Changing an antibody Fv against a LuxR-related regulator

The target is the LuxR C-terminal-related transcriptional regulator from Microvirga massiliensis.

Target sequence: MPLAVHVMKAGAVDFLEKPFSDDRFLEVVRSAIRASQDRPVESEEVRAVKALIEALSERESQVFQGLVEGKANKVIAHDLEISPRTVEIYRANVMNKLKAKSLSEVIRMALLVQNRG

Starting binder, numbered sequentially along each chain: VH: DVQLQESGPSLVKPSQTLSLTCSVTGDLKTVKRWSWIRKFPGNRLEYMGYVTYEGFPYYNPSLKSRISITRDTSKNQYYLDLNSVTTEDTATYYCANKPAYYWGQGTLVTVSA VL: DIVLTQSPATLSVTPGNSVSLSCRASQSLLDELHWYQQKSHESPRLLIKYIEKKGSGIPSRFSGSGSGTDFTLSINSVETEDFGMYFCQQNFGSPYTFGGGTKLEIK

The predicted pose of the binder on its target:
Amino acid sequence: MPLAVHVMKAGAVDFLEKPFSDDRFLEVVRSAIRASQDRPVESEEVRAVKALIEALSERESQVFQGLVEGKANKVIAHDLEISPRTVEIYRANVMNKLKAKSLSEVIRMALLVQNRG
Amino acid sequence: DVQLQESGPSLVKPSQTLSLTCSVTGDLKTVKRWSWIRKFPGNRLEYMGYVTYEGFPYYNPSLKSRISITRDTSKNQYYLDLNSVTTEDTATYYCANKPAYYWGQGTLVTVSA
Amino acid sequence: DIVLTQSPATLSVTPGNSVSLSCRASQSLLDELHWYQQKSHESPRLLIKYIEKKGSGIPSRFSGSGSGTDFTLSINSVETEDFGMYFCQQNFGSPYTFGGGTKLEIK
Repeated sequence: MPLAVHVMKAGAVDFLEKPFSDDRFLEVVRSAIRASQDRPVESEEVRAVKALIEALSERESQVFQGLVEGKANKVIAHDLEISPRTVEIYRANVMNKLKAKSLSEVIRMALLVQNRG
Repeated sequence: DVQLQESGPSLVKPSQTLSLTCSVTGDLKTVKRWSWIRKFPGNRLEYMGYVTYEGFPYYNPSLKSRISITRDTSKNQYYLDLNSVTTEDTATYYCANKPAYYWGQGTLVTVSA
Repeated sequence: DIVLTQSPATLSVTPGNSVSLSCRASQSLLDELHWYQQKSHESPRLLIKYIEKKGSGIPSRFSGSGSGTDFTLSINSVETEDFGMYFCQQNFGSPYTFGGGTKLEIK
């Protein structure tokens, strides 16, 4: 397959078998390079995930961070000086606001935004 | 320590846009949300909204058609624009963060013809 | 909207006595209930966050308690600098809301 062009789709690479004009060719090449490096300034998925994370309440954000760090509910509860039952409720709120069905999805969302810099 | 200072006009005519600036200094690494809150005559407080570090706004639904909160990270400033003001928008406007742990001094804005 | 109802609206107290200020929420808030003090001609100041945690530099005579929908700010041995307005505020549900306030005044 052509390099990562299909994966990115933002700058699809045309088949360039002919002699090229300078400006059109450079624009196609720049678009393909951005797509193949898989590092646009910020993808719409990353922006959407950042928006969801930033919409969490302060408490929800603290619980979210504990989940990302792999802390058990009891540890999160101790750290925040609240009951484990209260942590469970905040955790459910976090899952709902992030539209995540599992802890694995929450962690993946966190990694997605952490790896963009 | 974080210090916040509101600036902008003290008098705005009805139907115009109220535009305010909050300048932030101090330990900025703890600033994650920049909020606007207003206090009406009679001591009623209203949380207007905030903008996050990444630029994502949250607005009180009662204001959502008229309000814009934005920021300029290069200047450490954030802004309130409130469109189509009426005399009911006369209030003292505060900027705050986290989302209301630290408050500016407040600026009184009067909406009058 | 989550309504926060503060009572009493005005509370007169002789310095040295203790008082309790009430905040009742229209629904359960977990722990996202906060208290602010505002003296005349000053900006609001955070007193208590998350029901019971004192803000930075807040005197020990201030404390918070409560759960569910009923919350209390207590001031043990009121001092003359404590007179002013007190507001509760919730960050549990959008939009964030404030109570109507309690004015603490000298008896």

All structures and outcomes here are computed predictions, unverified by measurement.

1. Problem: VH R33 hydrogen-bonds to the backbone of target E54 and L56, VH T52 touches target E54, and VH F56 rests against target R47, K50, A51 and E54. After VH R33→Y, T52→N and F56→Y, is the binder predicted to attach better? Solution: No, it is predicted to attach less well. The binder shifts, VH Y33 and N52 make no lasting contact, and VH Y56 meets target K50 and V113. Losing the arginine's bonds may contribute, but no change is tested alone.

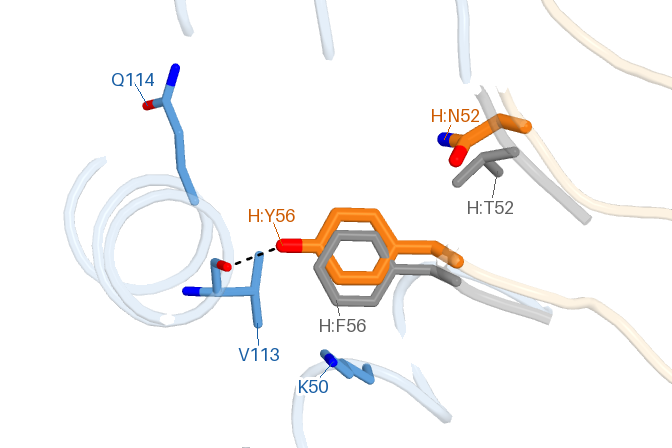
VH F56→Y and T52→N near target K50 and V113, with the old binder overlaid on the new pose, old side chains gray, new ones orange and target residues blue. The close-ups each come from a single predicted structure, whose polar contacts are dashed; the text follows the consensus of the predictions, so the two can differ.

2. Problem: VH K98 grazes target E58, VL E32 hydrogen-bonds to target S57, and VL Y50 hydrogen-bonds to target E58; both VL residues touch target R59. True or false: VH K98→R with VL E32→Q and Y50→N would favor binding. Solution: False; predicted binding is far worse. The binder cannot be placed reliably, so no new contacts explain the loss.

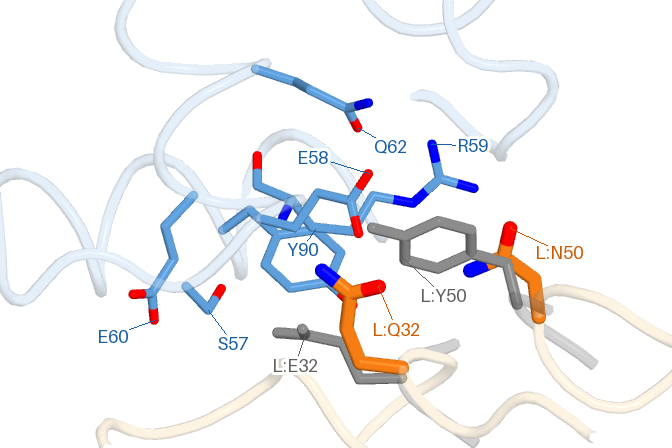
VL E32→Q and Y50→N with target S57, E58, R59 and Y90.

3. Problem: VH R33 holds the target backbone, VH T52 touches target E54, and VL Y96 brushes target S57. Would VH R33→I and T52→S with VL Y96→I be expected to mature affinity? Solution: No, predicted affinity erodes sharply. No dependable pose emerges. Isoleucine cannot replace arginine's hydrogen bonds, which is one possible cause.

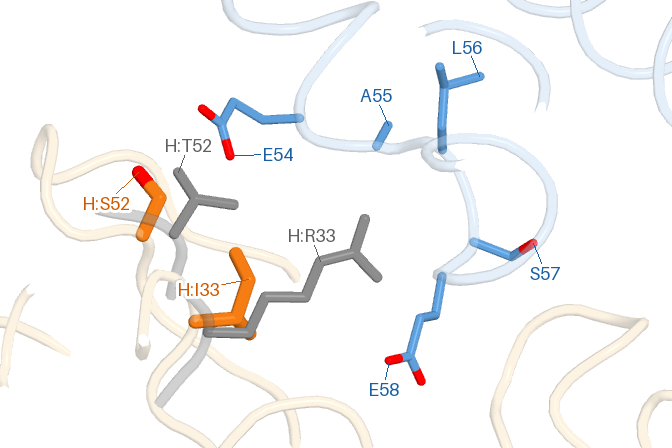
VH R33→I and T52→S, overlaid on the earlier pose, near target E54 and L56.

4. Problem: VH E54 forms a salt bridge with target K50, while VH P99 has no lasting contact. Suppose VH E54→S and P99→S are introduced. What happens to binding? Solution: It is predicted to improve, and this becomes the parent sequence. VH S54 hydrogen-bonds to target E54, VH S99 grazes target E58, and VH K98 gains a bond to the backbone of target L56. A neutral hydroxyl may suit the neighborhood of target E54 better than another acid, though either change could be responsible.

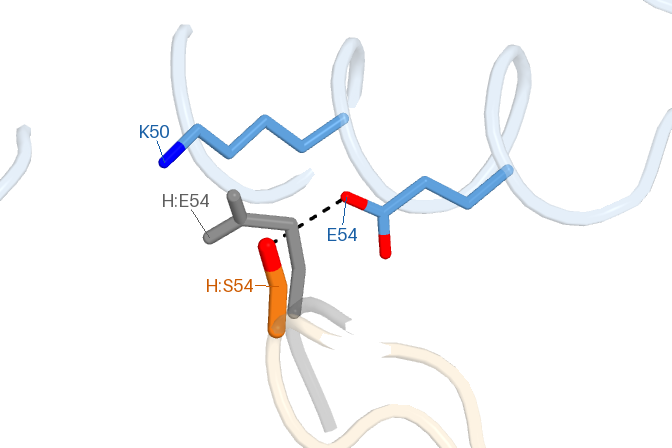
VH E54→S with target K50 and E54.

5. Problem: VH K32 has no stable contact, VH Y53 skims target E54, and VL F92 skims target N93. After VH K32→D and Y53→K with VL F92→S, does the modelled binder attach better? Solution: Yes, it is predicted to attach better, and these changes join the parent sequence. VH K53 only skims target E54, and the other two make no lasting contact. VL E32 no longer lies near the like charge of target E60, which may help, but VH K98 loses its backbone bond and VH Y101 its packing on target E58. The contacts do not clearly explain the gain.

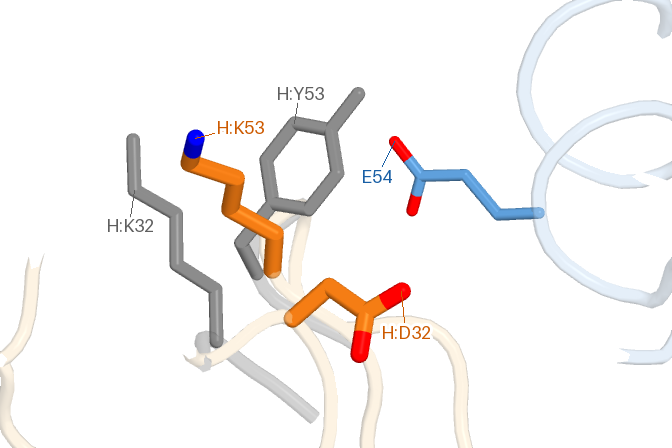
VH Y53→K and K32→D with target E54.

6. Problem: VH Y50 brushes target E54 and A55, and VL L30 lies against target I89 and Y90. VL D31 forms a salt bridge with target R59 and hydrogen-bonds to target Y90. True or false: VH Y50→H with VL L30→R and D31→N would favor binding. Solution: False; they strongly disfavor predicted binding. The binder sits differently, with VL R30 pairing with target E60 and the other two disengaged. Giving up both a hydrophobic contact and the charge pair with target R59 is probably costly.

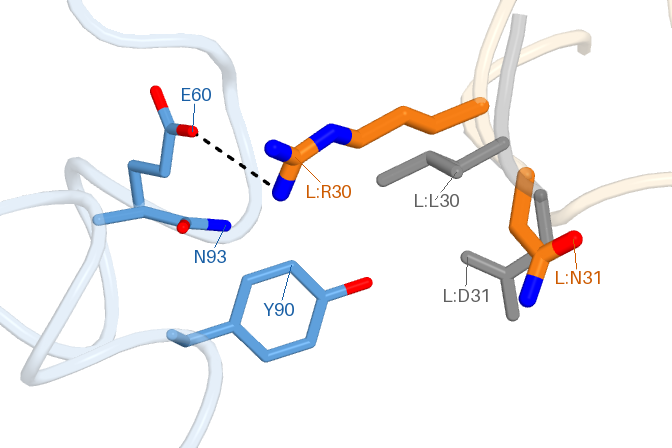
VL L30→R and D31→N near target E60, Y90 and N93, with the old binder overlaid on the new pose.

7. Problem: VL Y50, in CDR-L2, hydrogen-bonds to target E58 and leans on target R59. Would VL Y50→F be an affinity-maturing change? Solution: Yes, predicted affinity rises, and the change enters the parent sequence. Phenylalanine lies against both target residues. The ring's packing seems to matter more than the hydroxyl, whose bond may not repay the cost of shedding water.

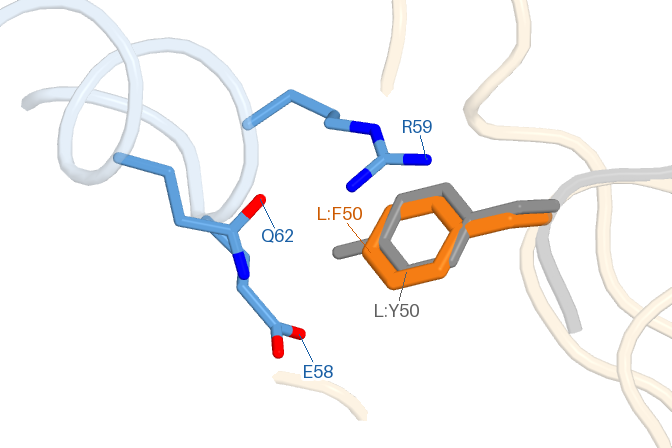
VL Y50→F with target E58, R59 and Q62.

8. Problem: VH F56, in CDR-H2, covers target R47, K50, A51 and E54 along a helix. Suppose VH F56→D is introduced. What happens to binding? Solution: It is predicted to weaken greatly. Aspartate just reaches target A51. A short acid probably cannot replace the ring's broad packing, even with basic residues nearby.

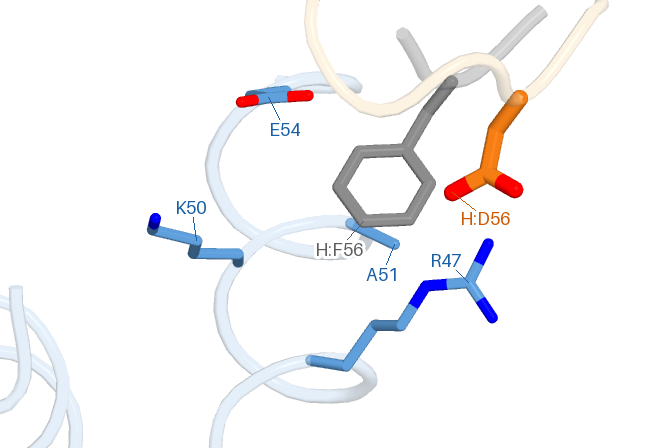
VH F56→D with target R47, K50, A51 and E54.

9. Problem: VL F50 rests on target E58 and R59. After VL F50→I, is the binder expected to attach better? Solution: No, it is predicted to attach far less well. Isoleucine touches the same residues, and VL K49 gains a salt bridge with target E58. However, VH R33 loses its bond to target E54, and VH F56 leaves target R47 and K50. A branched side chain in place of a flat ring may unsettle the wider interface.

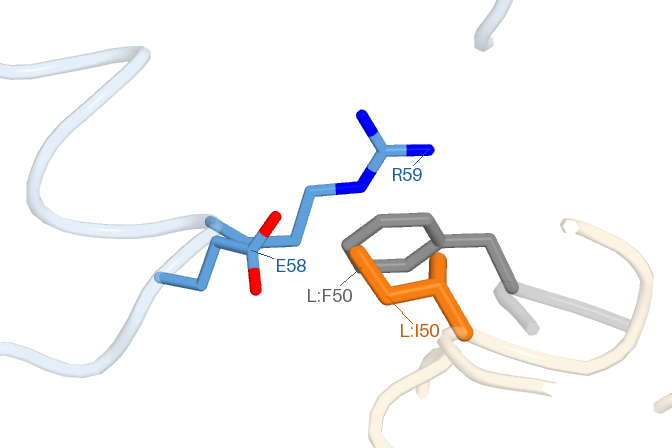
VL F50→I with target E58 and R59.

10. Problem: The parent sequence still has VL F50 against target E58 and R59. True or false: VL F50→N would favor binding. Solution: False; it disfavors predicted binding. The binder shifts and asparagine touches only target R59, although VL K49 again pairs with target E58. The small amide likely offers too little surface to replace the ring.

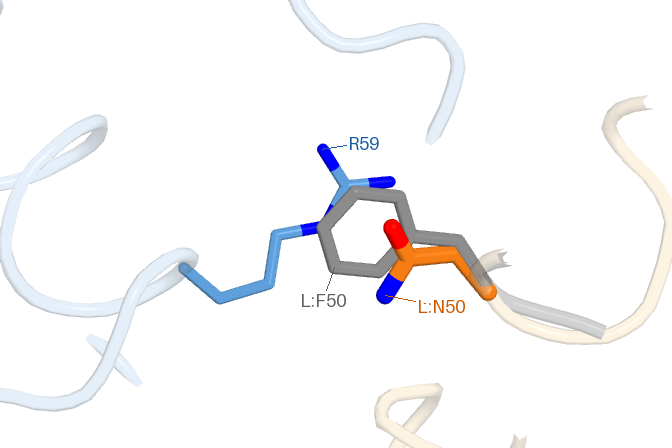
VL F50→N near target R59, with the old binder overlaid on the new pose.

11. Problem: VH T52, in CDR-H2, now both touches and hydrogen-bonds to target E54. Would VH T52→S mature affinity? Solution: No, predicted affinity stays about flat, and threonine is kept. Serine preserves both interactions while some other contacts rearrange. This suggests that threonine's methyl group adds little.

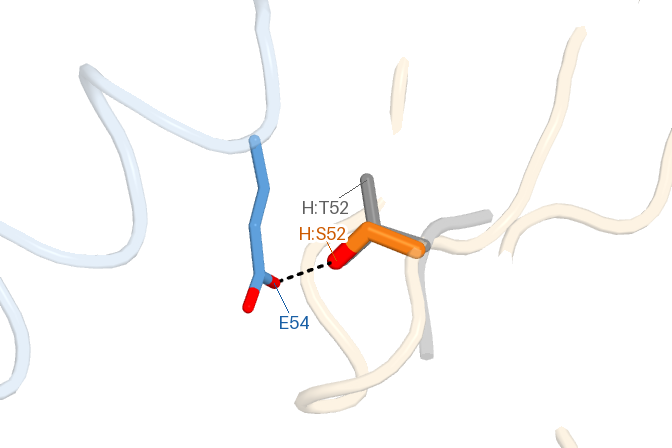
VH T52→S with target E54.

12. Problem: VL E32, in CDR-L1, hydrogen-bonds to target S57 and the backbone of target E58 and R59, and touches target R59 and Y90. Suppose VL E32→L is introduced. What happens to binding? Solution: It is expected to weaken. Leucine keeps the packing but its side chain cannot accept hydrogen bonds, which probably explains the loss.

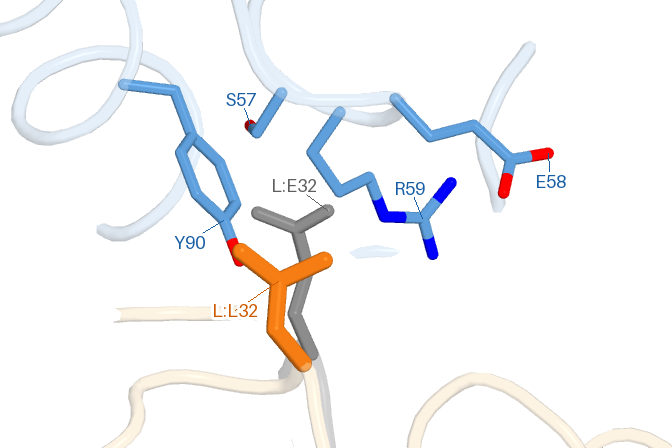
VL E32→L with target S57, E58, R59 and Y90.

13. Problem: VH F56 spans target R47, K50, A51 and E54. After VH F56→W, does the modelled binder attach better? Solution: No, predicted attachment is much poorer. The binder shifts, and tryptophan rests only on target A51. The larger ring may not fit here, so being aromatic appears insufficient.

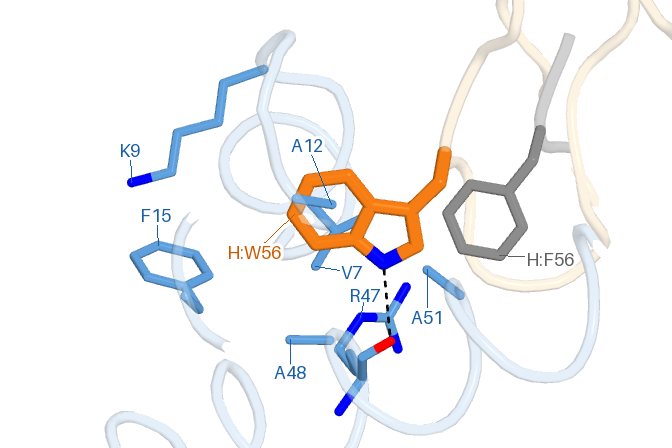
VH F56→W with target residues including R47, A48 and A51.

14. Problem: VH R33 bonds to the backbone of target E54 and L56, VH K98 grazes target L56 and S57, and VH Y101 touches and hydrogen-bonds to target E58. True or false: VH R33→Y, K98→M and Y101→R would favor binding. Solution: False; predicted binding falls steeply. In a shifted pose, VH Y33 bonds to the backbone of target E54 but not L56, and the other two have no stable contact. The lost hydrogen bonds likely matter, though the changes cannot be separated.

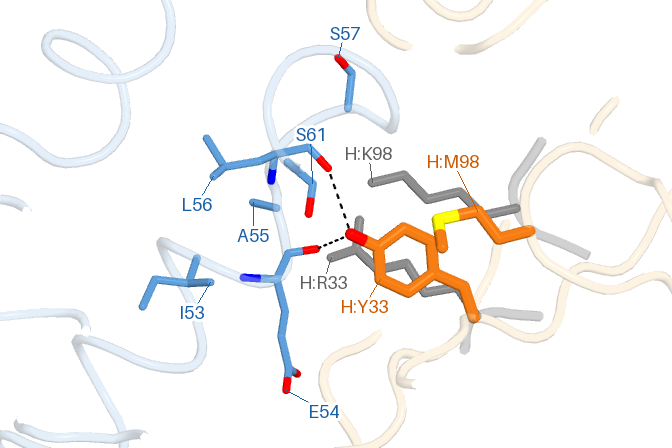
VH R33→Y and K98→M with target E54, L56 and S57.

15. Problem: VH K98, in CDR-H3, makes only glancing contact with target L56 and S57. Would VH K98→R count as affinity-maturing? Solution: No, predicted affinity is about unchanged, and lysine stays. Arginine hydrogen-bonds to the backbone of target L56 and touches target E58, without evident benefit. This hints that the VL changes drive the loss in trial 2, although the parent sequence differs.

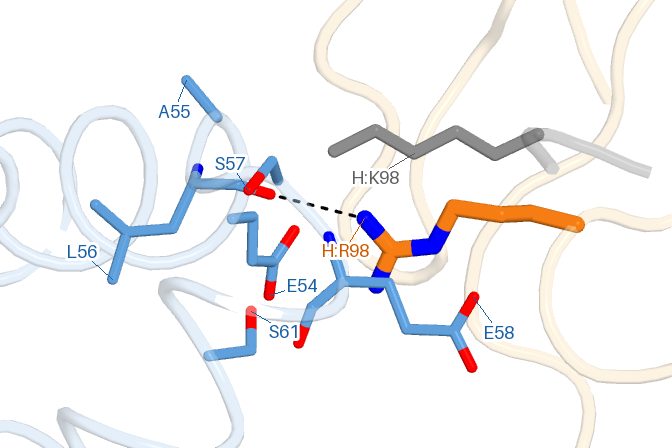
VH K98→R with target L56, S57 and E58.

16. Problem: VH F56 lies along target R47, K50, A51 and E54. Suppose VH F56→E is introduced. What happens to binding? Solution: It is predicted to weaken greatly. Glutamate touches only target A51, VH R33 loses its bond to target L56, and VH S54 loses its backbone bond to target E54. As with aspartate, lost packing is the likely cause, perhaps worsened by repulsion from target E54.

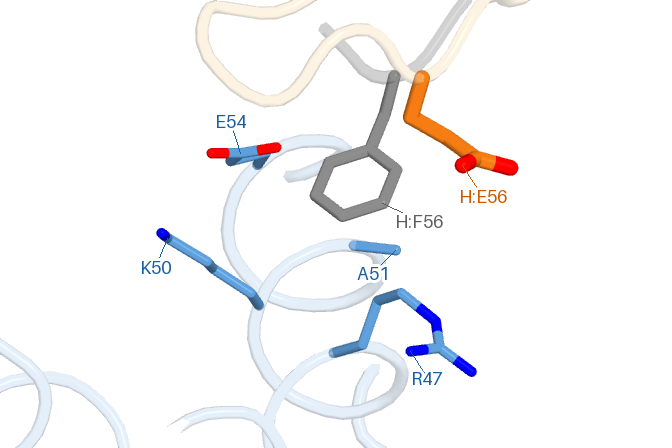
VH F56→E with target R47, K50, A51 and E54.

The best design comes from trial 7 and is predicted to bind far better than the start, with a confidently modelled interface. It carries VH K32→D, Y53→K, E54→S and P99→S, plus VL Y50→F and F92→S.

Final sequence: VH: DVQLQESGPSLVKPSQTLSLTCSVTGDLKTVDRWSWIRKFPGNRLEYMGYVTKSGFPYYNPSLKSRISITRDTSKNQYYLDLNSVTTEDTATYYCANKSAYYWGQGTLVTVSA VL: DIVLTQSPATLSVTPGNSVSLSCRASQSLLDELHWYQQKSHESPRLLIKFIEKKGSGIPSRFSGSGSGTDFTLSINSVETEDFGMYFCQQNSGSPYTFGGGTKLEIK

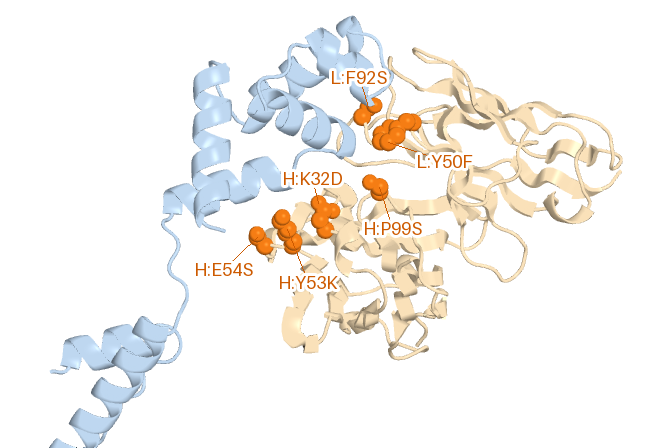
The final complex, with the target pale blue, the binder pale orange and changed side chains as orange spheres.

On VH, the predictions favor phenylalanine at position 56 against the helix bearing target R47 to E54, and arginine at 33 to bond to the target backbone. Small hydroxyl side chains at VH 52 and 54 suit target E54, and VH Y101 suits target E58. On VL, they favor phenylalanine at 50 against target E58 and R59, glutamate at 32 to accept hydrogen bonds, aspartate at 31 for target R59 and Y90, and leucine at 30 for target I89 and Y90. The case for VH 33, 54 and 101 and VL 30 and 31 is less certain, since they change only in groups.

The predictions argue against acids or tryptophan at VH 56, isoleucine or asparagine at VL 50, and leucine at VL 32. Overall, they favor well-fitted phenyl rings supported by hydrogen bonds along target E54 to R59.